# Mutating an antibody Fv against a Chloroflexota NIL domain-containing protein

The target was a NIL domain-containing protein from Chloroflexota.

Target sequence: MVTRNLRLNYPPTLAGRPVLQELIRSFELKVNLRQAHITLEEGWLEASVEGDPREIARAIAWLESEGVKVDQLGET

Starting Fv, numbered sequentially along each chain: VH: DVQLQESGPGLVKPSQSLSLTCSVTGYPIAKGKGWNWIRQFPGNKLEWMGYIDWDGDTYYNPSLKNRVSITRDTSKNQFFLKLNSVTAEDTARYYCTRILLYYNYWGQGTLVTVSA VL: DIVMTQSQKFMSTSVGDRVSITCKASQNIYRMLAWYQQKPGQSPKLLIYSASSRHTGVPDRFTGSGSGTDFTLTINNMKSEDLADYFCQQRFGDLLTFGAGTKLELK

Co-folded model of the target and the binder:
């Protein structure tokens, strides 16, 4: 079990898509939202995810395959 | 590997309650998500009935909300379906499942017939 | 409720053919769609998740496509073991709803 801090950046084409809800419902991770910035031109979320390292890797890969740019900000 | 096995009576009389058990091996239900009950009617239509989350919270199909309850016993690694006030329309094959984005496990299903 | 519509209940096909099964969602579900295969006497098995990702062990001849409301499962080079019922399922809403299924049968 590890904790990783992520910034999830998504383009305007994903506006209105509930990315955080999908992440929580699709993976066995504890997700804590830290900050969010949502405008008409851009959107990003900063969250911590806690779980099995392989599950975190699968979630990051899935997010990127869906068009979300994921920045890994560090482990805690 | 995770395995799920349904058990319970195969015949239930109208107006009574249907009760089924899902026995899970290979993973603790208290640590996992995606524990569902799904039924398949004659004619093959599939209907999701509800799920129980890793913290014990439950979510039900609104078409069944007054009749369905899902509970669990984490010490036995089992979760349960109860469906009240059954009619012949509840005759179906009942599956317990673990479904998330990557995880897809189904029991073999158990046929429950509702008949006088 | 999100309604999933599979307009073709039955499809006749031959070994070696390319078969396309369609599924339509009543609202935008982005890519939150799965395809299942069910053979007689068996439980459903996951083929495709996230509209186009093959589940472990699924042959390359199965491909999924689409986003939004219109989705397609394509079987290239149809084999006799592919005769089954095929269901789409959405995971976007709070409910997990299935299409009514499409049965593949031999001509």

All structures and binding outcomes described here were computed, and none has been checked by experiment.

## Round 1: VH R98N

Given VH R98N, the binder was predicted to bind the target far worse than the starting design did. The arginine, in CDR-H3, had formed a salt bridge with target E28. With asparagine there, the complex could no longer be modelled reliably. Asparagine is neutral and much shorter, so the likely cost was the loss of a positive charge that could reach the glutamate. The starting design remained the current lead.

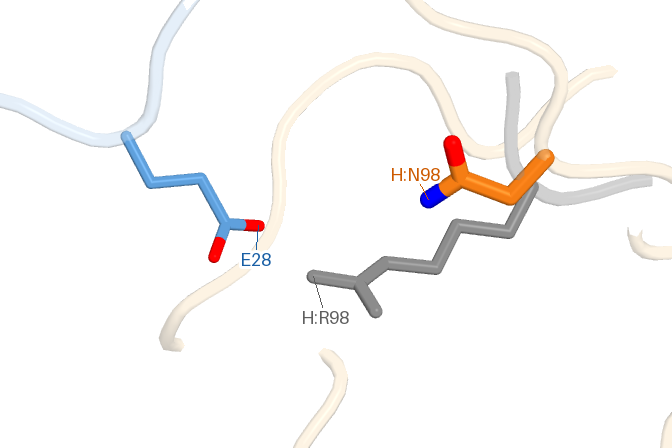
VH R98N overlaid on the earlier design's pose near target E28, with the old side chain in gray, the new one in orange and the target residue in blue. Throughout, dashed lines are the polar contacts of just the one model drawn; a bond that most other predictions lack is treated as absent in the text.

## Round 2: VH K33Y

The VH K33Y variant was modelled as engaging the target much less strongly than the current lead, and it was dropped. In CDR-H1, the lysine had hydrogen-bonded to the backbone of target I24 and F27. It had also lain against target E28 and bonded to it through its own main chain.

The tyrosine variant had no dependable placement on the target. A flexible lysine can present its amino group to backbone carbonyls while complementing a nearby acid, and a rigid, neutral ring probably could not take over that job.

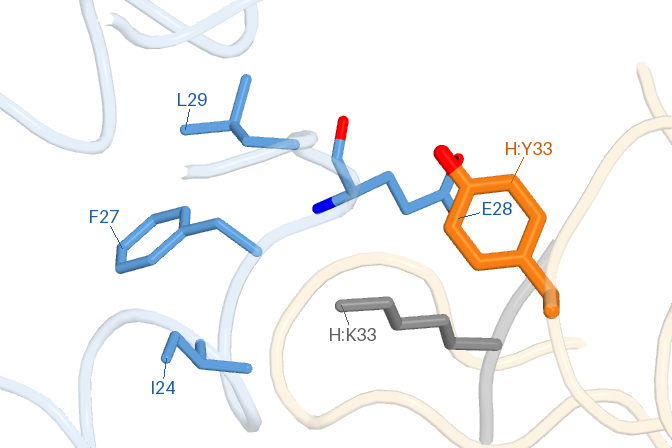
VH K33Y with target I24, F27, E28 and L29.

## Round 3: VL Y30L

Introducing VL Y30L lowered the predicted affinity, so the tyrosine stayed. This CDR-L1 residue had rested against target R17 and hydrogen-bonded to the backbone of target G16 and R17. Leucine kept the packing but, lacking a hydroxyl, gave up the hydrogen bonding.

Elsewhere, VL F92 lost contact with target P18 and VH Y102 with target F27, while VH Y103 gained packing against target E55. The missing polar contacts were a plausible cause, although those wider adjustments may have contributed.

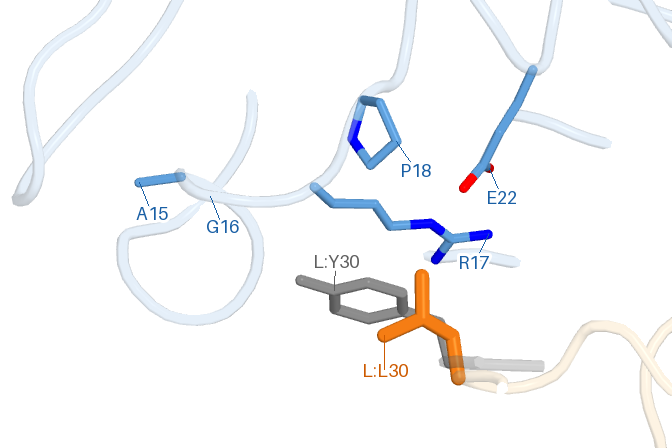
VL Y30L with target A15, G16, R17, P18 and E22.

## Round 4: VH Y103I

In the VH Y103I variant, the binder's computed hold on the target was far weaker than that of the current lead. The CDR-H3 tyrosine had hydrogen-bonded to E55 and R58 on a target helix, and without it no convincing bound arrangement emerged. Isoleucine is shorter, branches close to the backbone and has no polar tip, so it presumably could neither reach nor satisfy those charged side chains. The mutation was discarded.

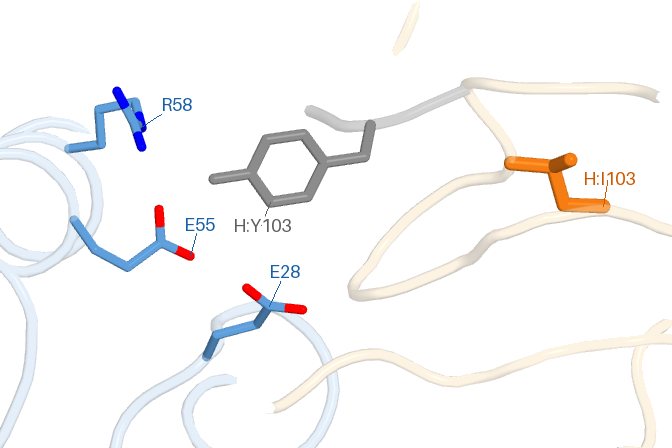
VH Y103I superimposed on the earlier design's pose, with target E28, E55 and R58.

## Round 5: VH Y102S

On evaluation, VH Y102S was predicted to bind about as strongly as the current lead. The CDR-H3 ring had leaned on target F27 and R58, whereas serine made no persistent contact with the target. Losing that packing cost little, which suggested that this ring contributed much less than its neighbour VH Y103. With no gain to show, the serine was not carried forward.

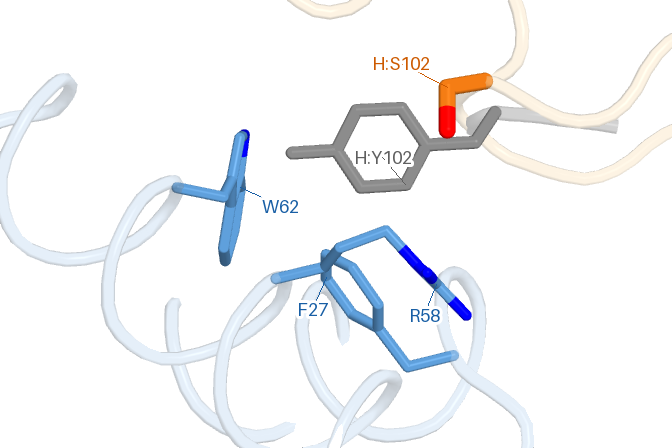
VH Y102S with target F27, R58 and W62.

## Round 6: VH W54P

The verdict on VH W54P was improved predicted binding, and this variant became the current lead. The CDR-H2 tryptophan had covered target loop residues E28, L29 and K30, yet the proline had no lasting target contact at all.

The gains appeared in CDR-H3, where VH L101 formed a main-chain hydrogen bond with the backbone of target S26, and VH Y103 settled against target E28 and E55. In exchange, VH K33 lost its hydrogen bonds to target F27 and E28, and VH Y102 came away from target F27. Removing the bulky indole, or stiffening the loop with proline, may have let CDR-H3 seat more favorably.

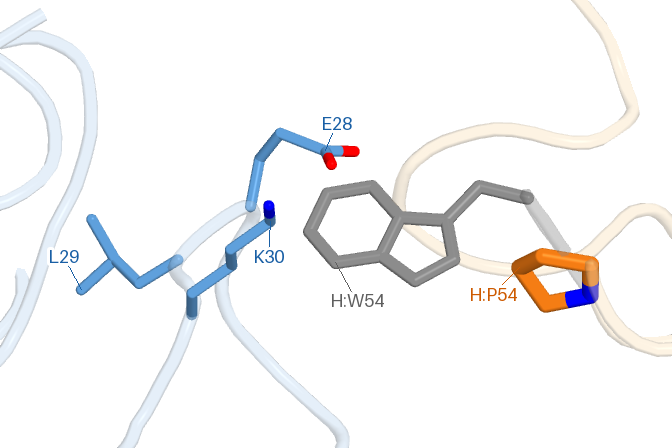
VH W54P with target E28, L29 and K30.

## Round 7: VH R98L

With VH R98L added, the binder was expected to bind worse than the current lead. The salt bridge to target E28 disappeared, and leucine found no regular partner on the target. VH K33 also stopped packing against target E28, and VH Y103 lost its hydrogen bond to target R58.

Some contacts formed instead: VH Y27 packed against target E28, VH L100 met target F27, and VH K33 recovered its bond to the target F27 backbone. These evidently did not compensate. Both a polar and a hydrophobic neutral replacement had now fallen short, pointing to a need for arginine's charge and reach, and the arginine was kept.

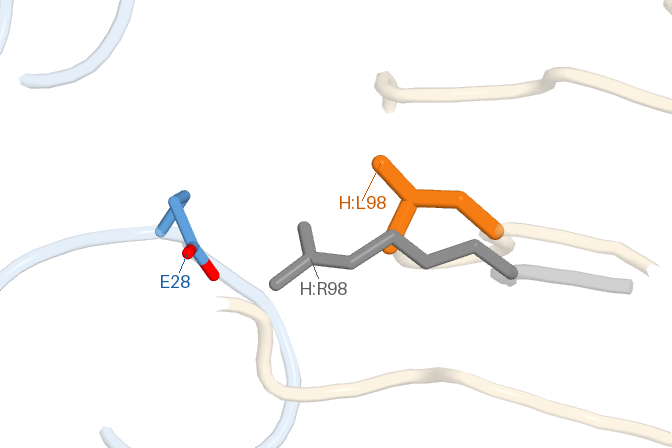
VH R98L with target E28.

## Round 8: VH Y102E

The VH Y102E variant engaged the target far less strongly in the prediction than the current lead did, and it was rejected. By this stage the tyrosine packed only against target R58. Glutamate might have paired with that arginine, but the variant yielded no trustworthy model of the complex.

Since serine had been tolerated here, albeit in the starting design, loss of the ring seemed an insufficient explanation. More likely, a negative charge was unwelcome so close to target E55.

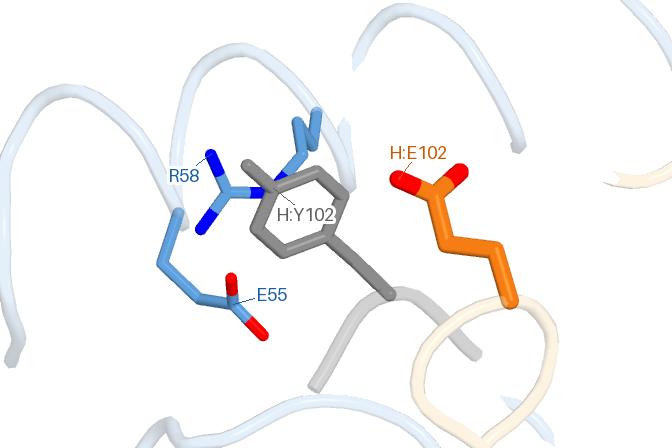
VH Y102E with target E55 and R58.

## Round 9: VH K31E

Introducing VH K31E raised the computed affinity, and the mutation joined VH W54P in the current lead. Neither lysine nor glutamate at this CDR-H1 position made a sustained contact with the target, and no contacts changed elsewhere, so the contacts did not explain the gain. A charge reversal could act through longer-range electrostatics or loop conformation, but either remained conjecture.

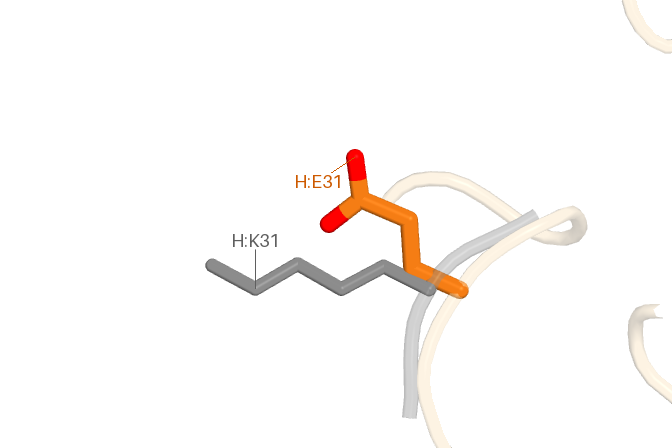
VH K31E, with no target residue near enough to be drawn.

## Round 10: VH L101Y

In the VH L101Y variant, the predicted hold on the target was weaker than in the current lead. The CDR-H3 leucine had nestled against target S26, F27 and W62, with its backbone bonded to that of target S26. Tyrosine preserved all of this and added packing and a hydrogen bond to target E22.

The VL contacts rearranged as well. VL R31 exchanged its packing with target S65 and its main-chain bond to target E66 for a salt bridge to that glutamate. VL M32 moved from target W62 to E22, and VL S50 gained a hydrogen bond to target W62. The large ring may have been accommodated at the expense of the surrounding fit, and the leucine stayed.

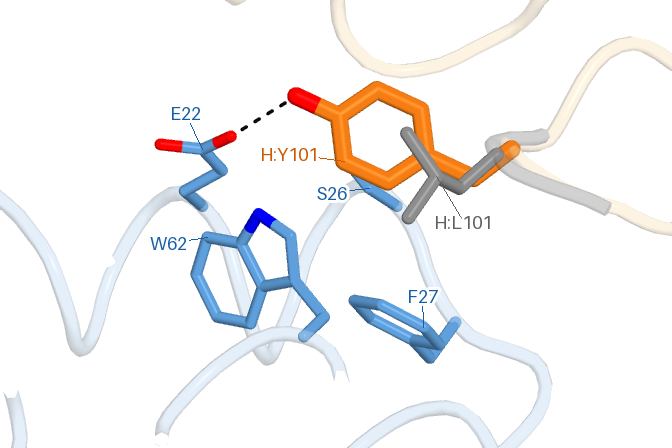
VH L101Y with target E22, S26, F27 and W62.

## Round 11: VH L101M

When VH L101M was evaluated, it was predicted to bind more strongly than the current lead. Methionine retained the backbone bond to target S26 and the packing against target S26, F27 and W62. Nothing was lost, while VL M32 gained contact with target E22 and VL R91 packed against target S26.

An unbranched, flexible hydrophobic chain probably adapted to this aromatic patch better than leucine, allowing VL to close in. The current lead now carried VH K31E, W54P and L101M.

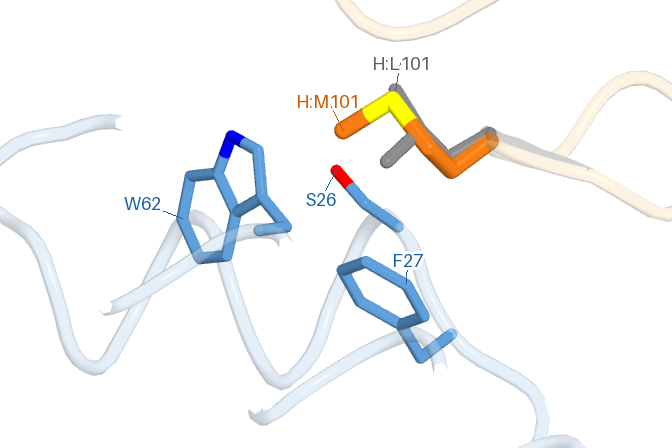
VH L101M with target S26, F27 and W62.

## Round 12: VL Y49K

For VL Y49K, the computed verdict was sharply worsened binding, and the mutation was not kept. This framework tyrosine had only grazed target R58, and lysine made no stable target contact. The binder nevertheless shifted on the target, losing the packing of VH Y27 with target E28, VH L100 with target S26 and VL R31 with target S65.

The ring may have supported the neighbouring loops, or the new positive charge may have repelled target R58. Its slight direct contact had been a poor guide to the position's sensitivity.

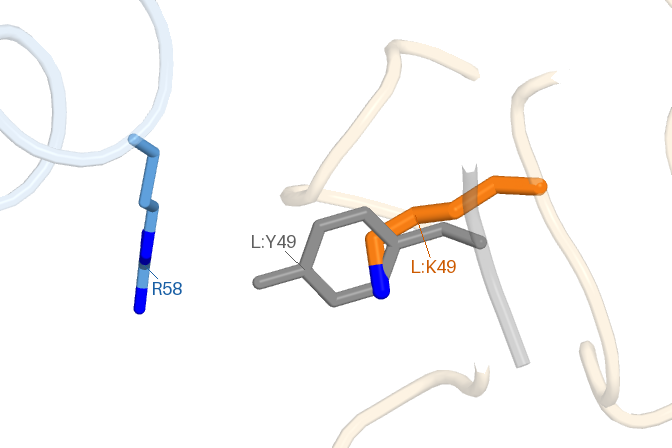
VL Y49K with target R58.

## Round 13: VL F92K

Given VL F92K, the binder was expected to bind much as the current lead did. The CDR-L3 phenylalanine had sat against target E22 and hydrogen-bonded through its backbone to target R25. Lysine kept that bond but lost the packing, and it formed no salt bridge with target E22. VH Y27 also lost its packing against target E28.

The useful interaction here therefore seemed to belong to the main chain, which either residue could supply. The phenylalanine was retained.

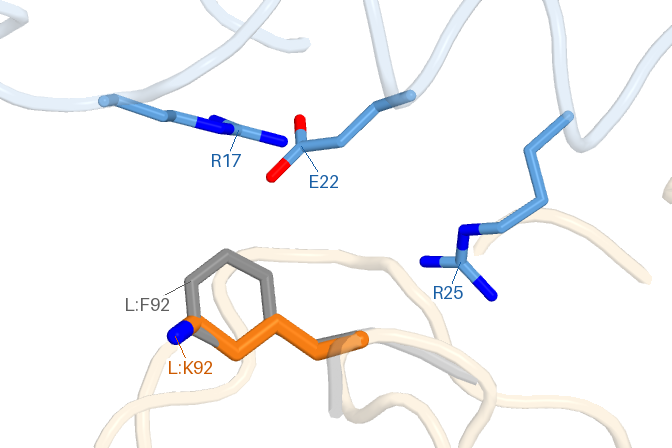
VL F92K with target R17, E22 and R25.

## Round 14: VH Y103F

In the VH Y103F variant, the modelled hold on the target was far weaker, leaving the current lead unchanged. The tyrosine had packed against target E28 and E55 and hydrogen-bonded to target R58. Phenylalanine removed only the hydroxyl, yet the binder could no longer be placed with confidence. Together with the isoleucine result, this implied that hydrophobic bulk, even an aromatic ring, was insufficient among these charged residues without a polar tip.

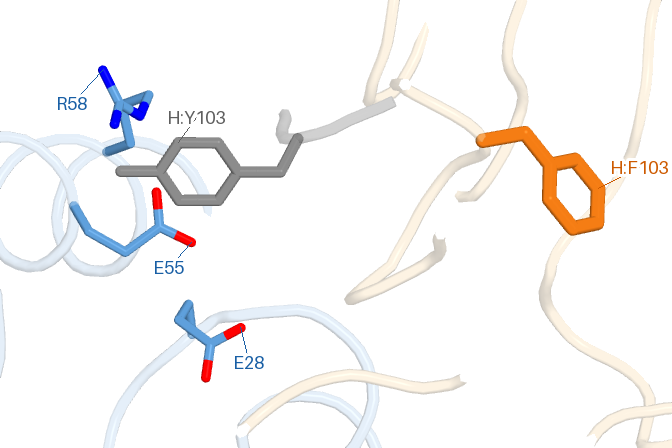
VH Y103F laid over the earlier design's pose, with target E28, E55 and R58.

## Round 15: VH M101F

Once evaluated, VH M101F was predicted to bind more weakly than the current lead, and methionine stayed. Phenylalanine made the same backbone bond to target S26 and touched the same target residues, S26, F27 and W62, while VL Y49 gained packing against target R58.

The contacts alone did not account for the decline. However, both aromatic replacements at this position had lost to an aliphatic residue, suggesting that a rigid ring fitted the patch less comfortably.

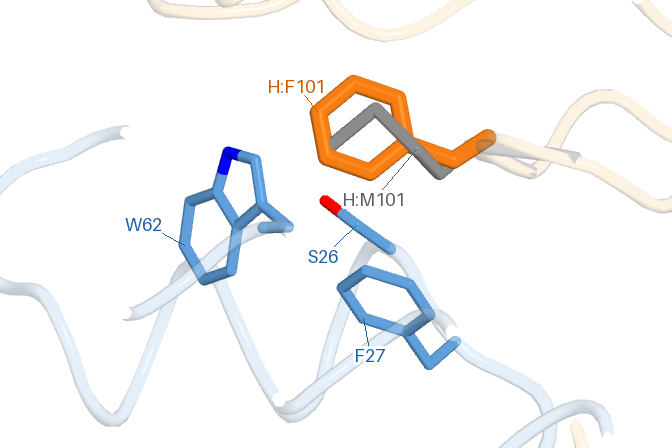
VH M101F with target S26, F27 and W62.

## The final design and what the target wants

The best design was the one from round 11, carrying VH K31E, W54P and L101M. It was predicted to bind far better than the starting Fv, and its interface was modelled with confidence.

Final sequence: VH: DVQLQESGPGLVKPSQSLSLTCSVTGYPIAEGKGWNWIRQFPGNKLEWMGYIDPDGDTYYNPSLKNRVSITRDTSKNQFFLKLNSVTAEDTARYYCTRILMYYNYWGQGTLVTVSA VL: DIVMTQSQKFMSTSVGDRVSITCKASQNIYRMLAWYQQKPGQSPKLLIYSASSRHTGVPDRFTGSGSGTDFTLTINNMKSEDLADYFCQQRFGDLLTFGAGTKLELK

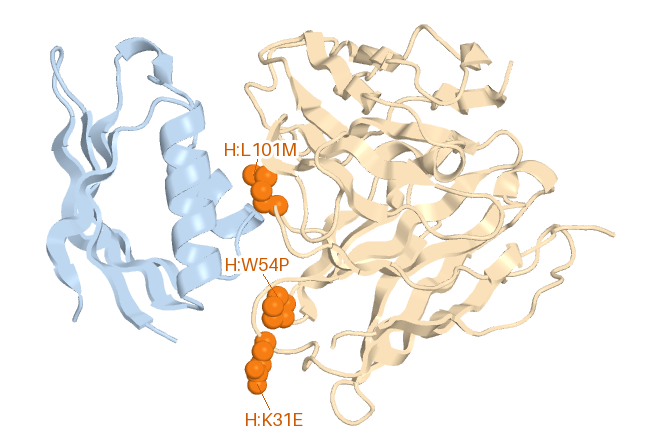
The whole final complex, with the target in pale blue, the binder in pale orange and the side chains of VH K31E, W54P and L101M as orange spheres.

The predictions favored surrounding target E28 with positive and polar groups. VH R98 supplied the salt bridge, VH K33 bonded to the adjacent target backbone, and VH Y103 lay against target E28 and E55 while hydrogen-bonding to target R58. Every replacement tried at those VH positions weakened predicted binding. Against target S26, F27 and W62, the preference was for a flexible hydrophobic side chain at VH 101, with methionine ahead of leucine.

The predictions also favored proline over tryptophan at VH 54 and glutamate over lysine at VH 31, although neither held a direct contact. Tyrosine was preferred to leucine at VL 30 and to lysine at VL 49, whereas the rings at VH 102 and VL 92 appeared dispensable. The changes to avoid were neutralizing VH R98, putting a ring at VH 33 or VH 101, removing the hydroxyl of VH Y103, and placing a negative charge at VH 102 or a positive one at VL 49.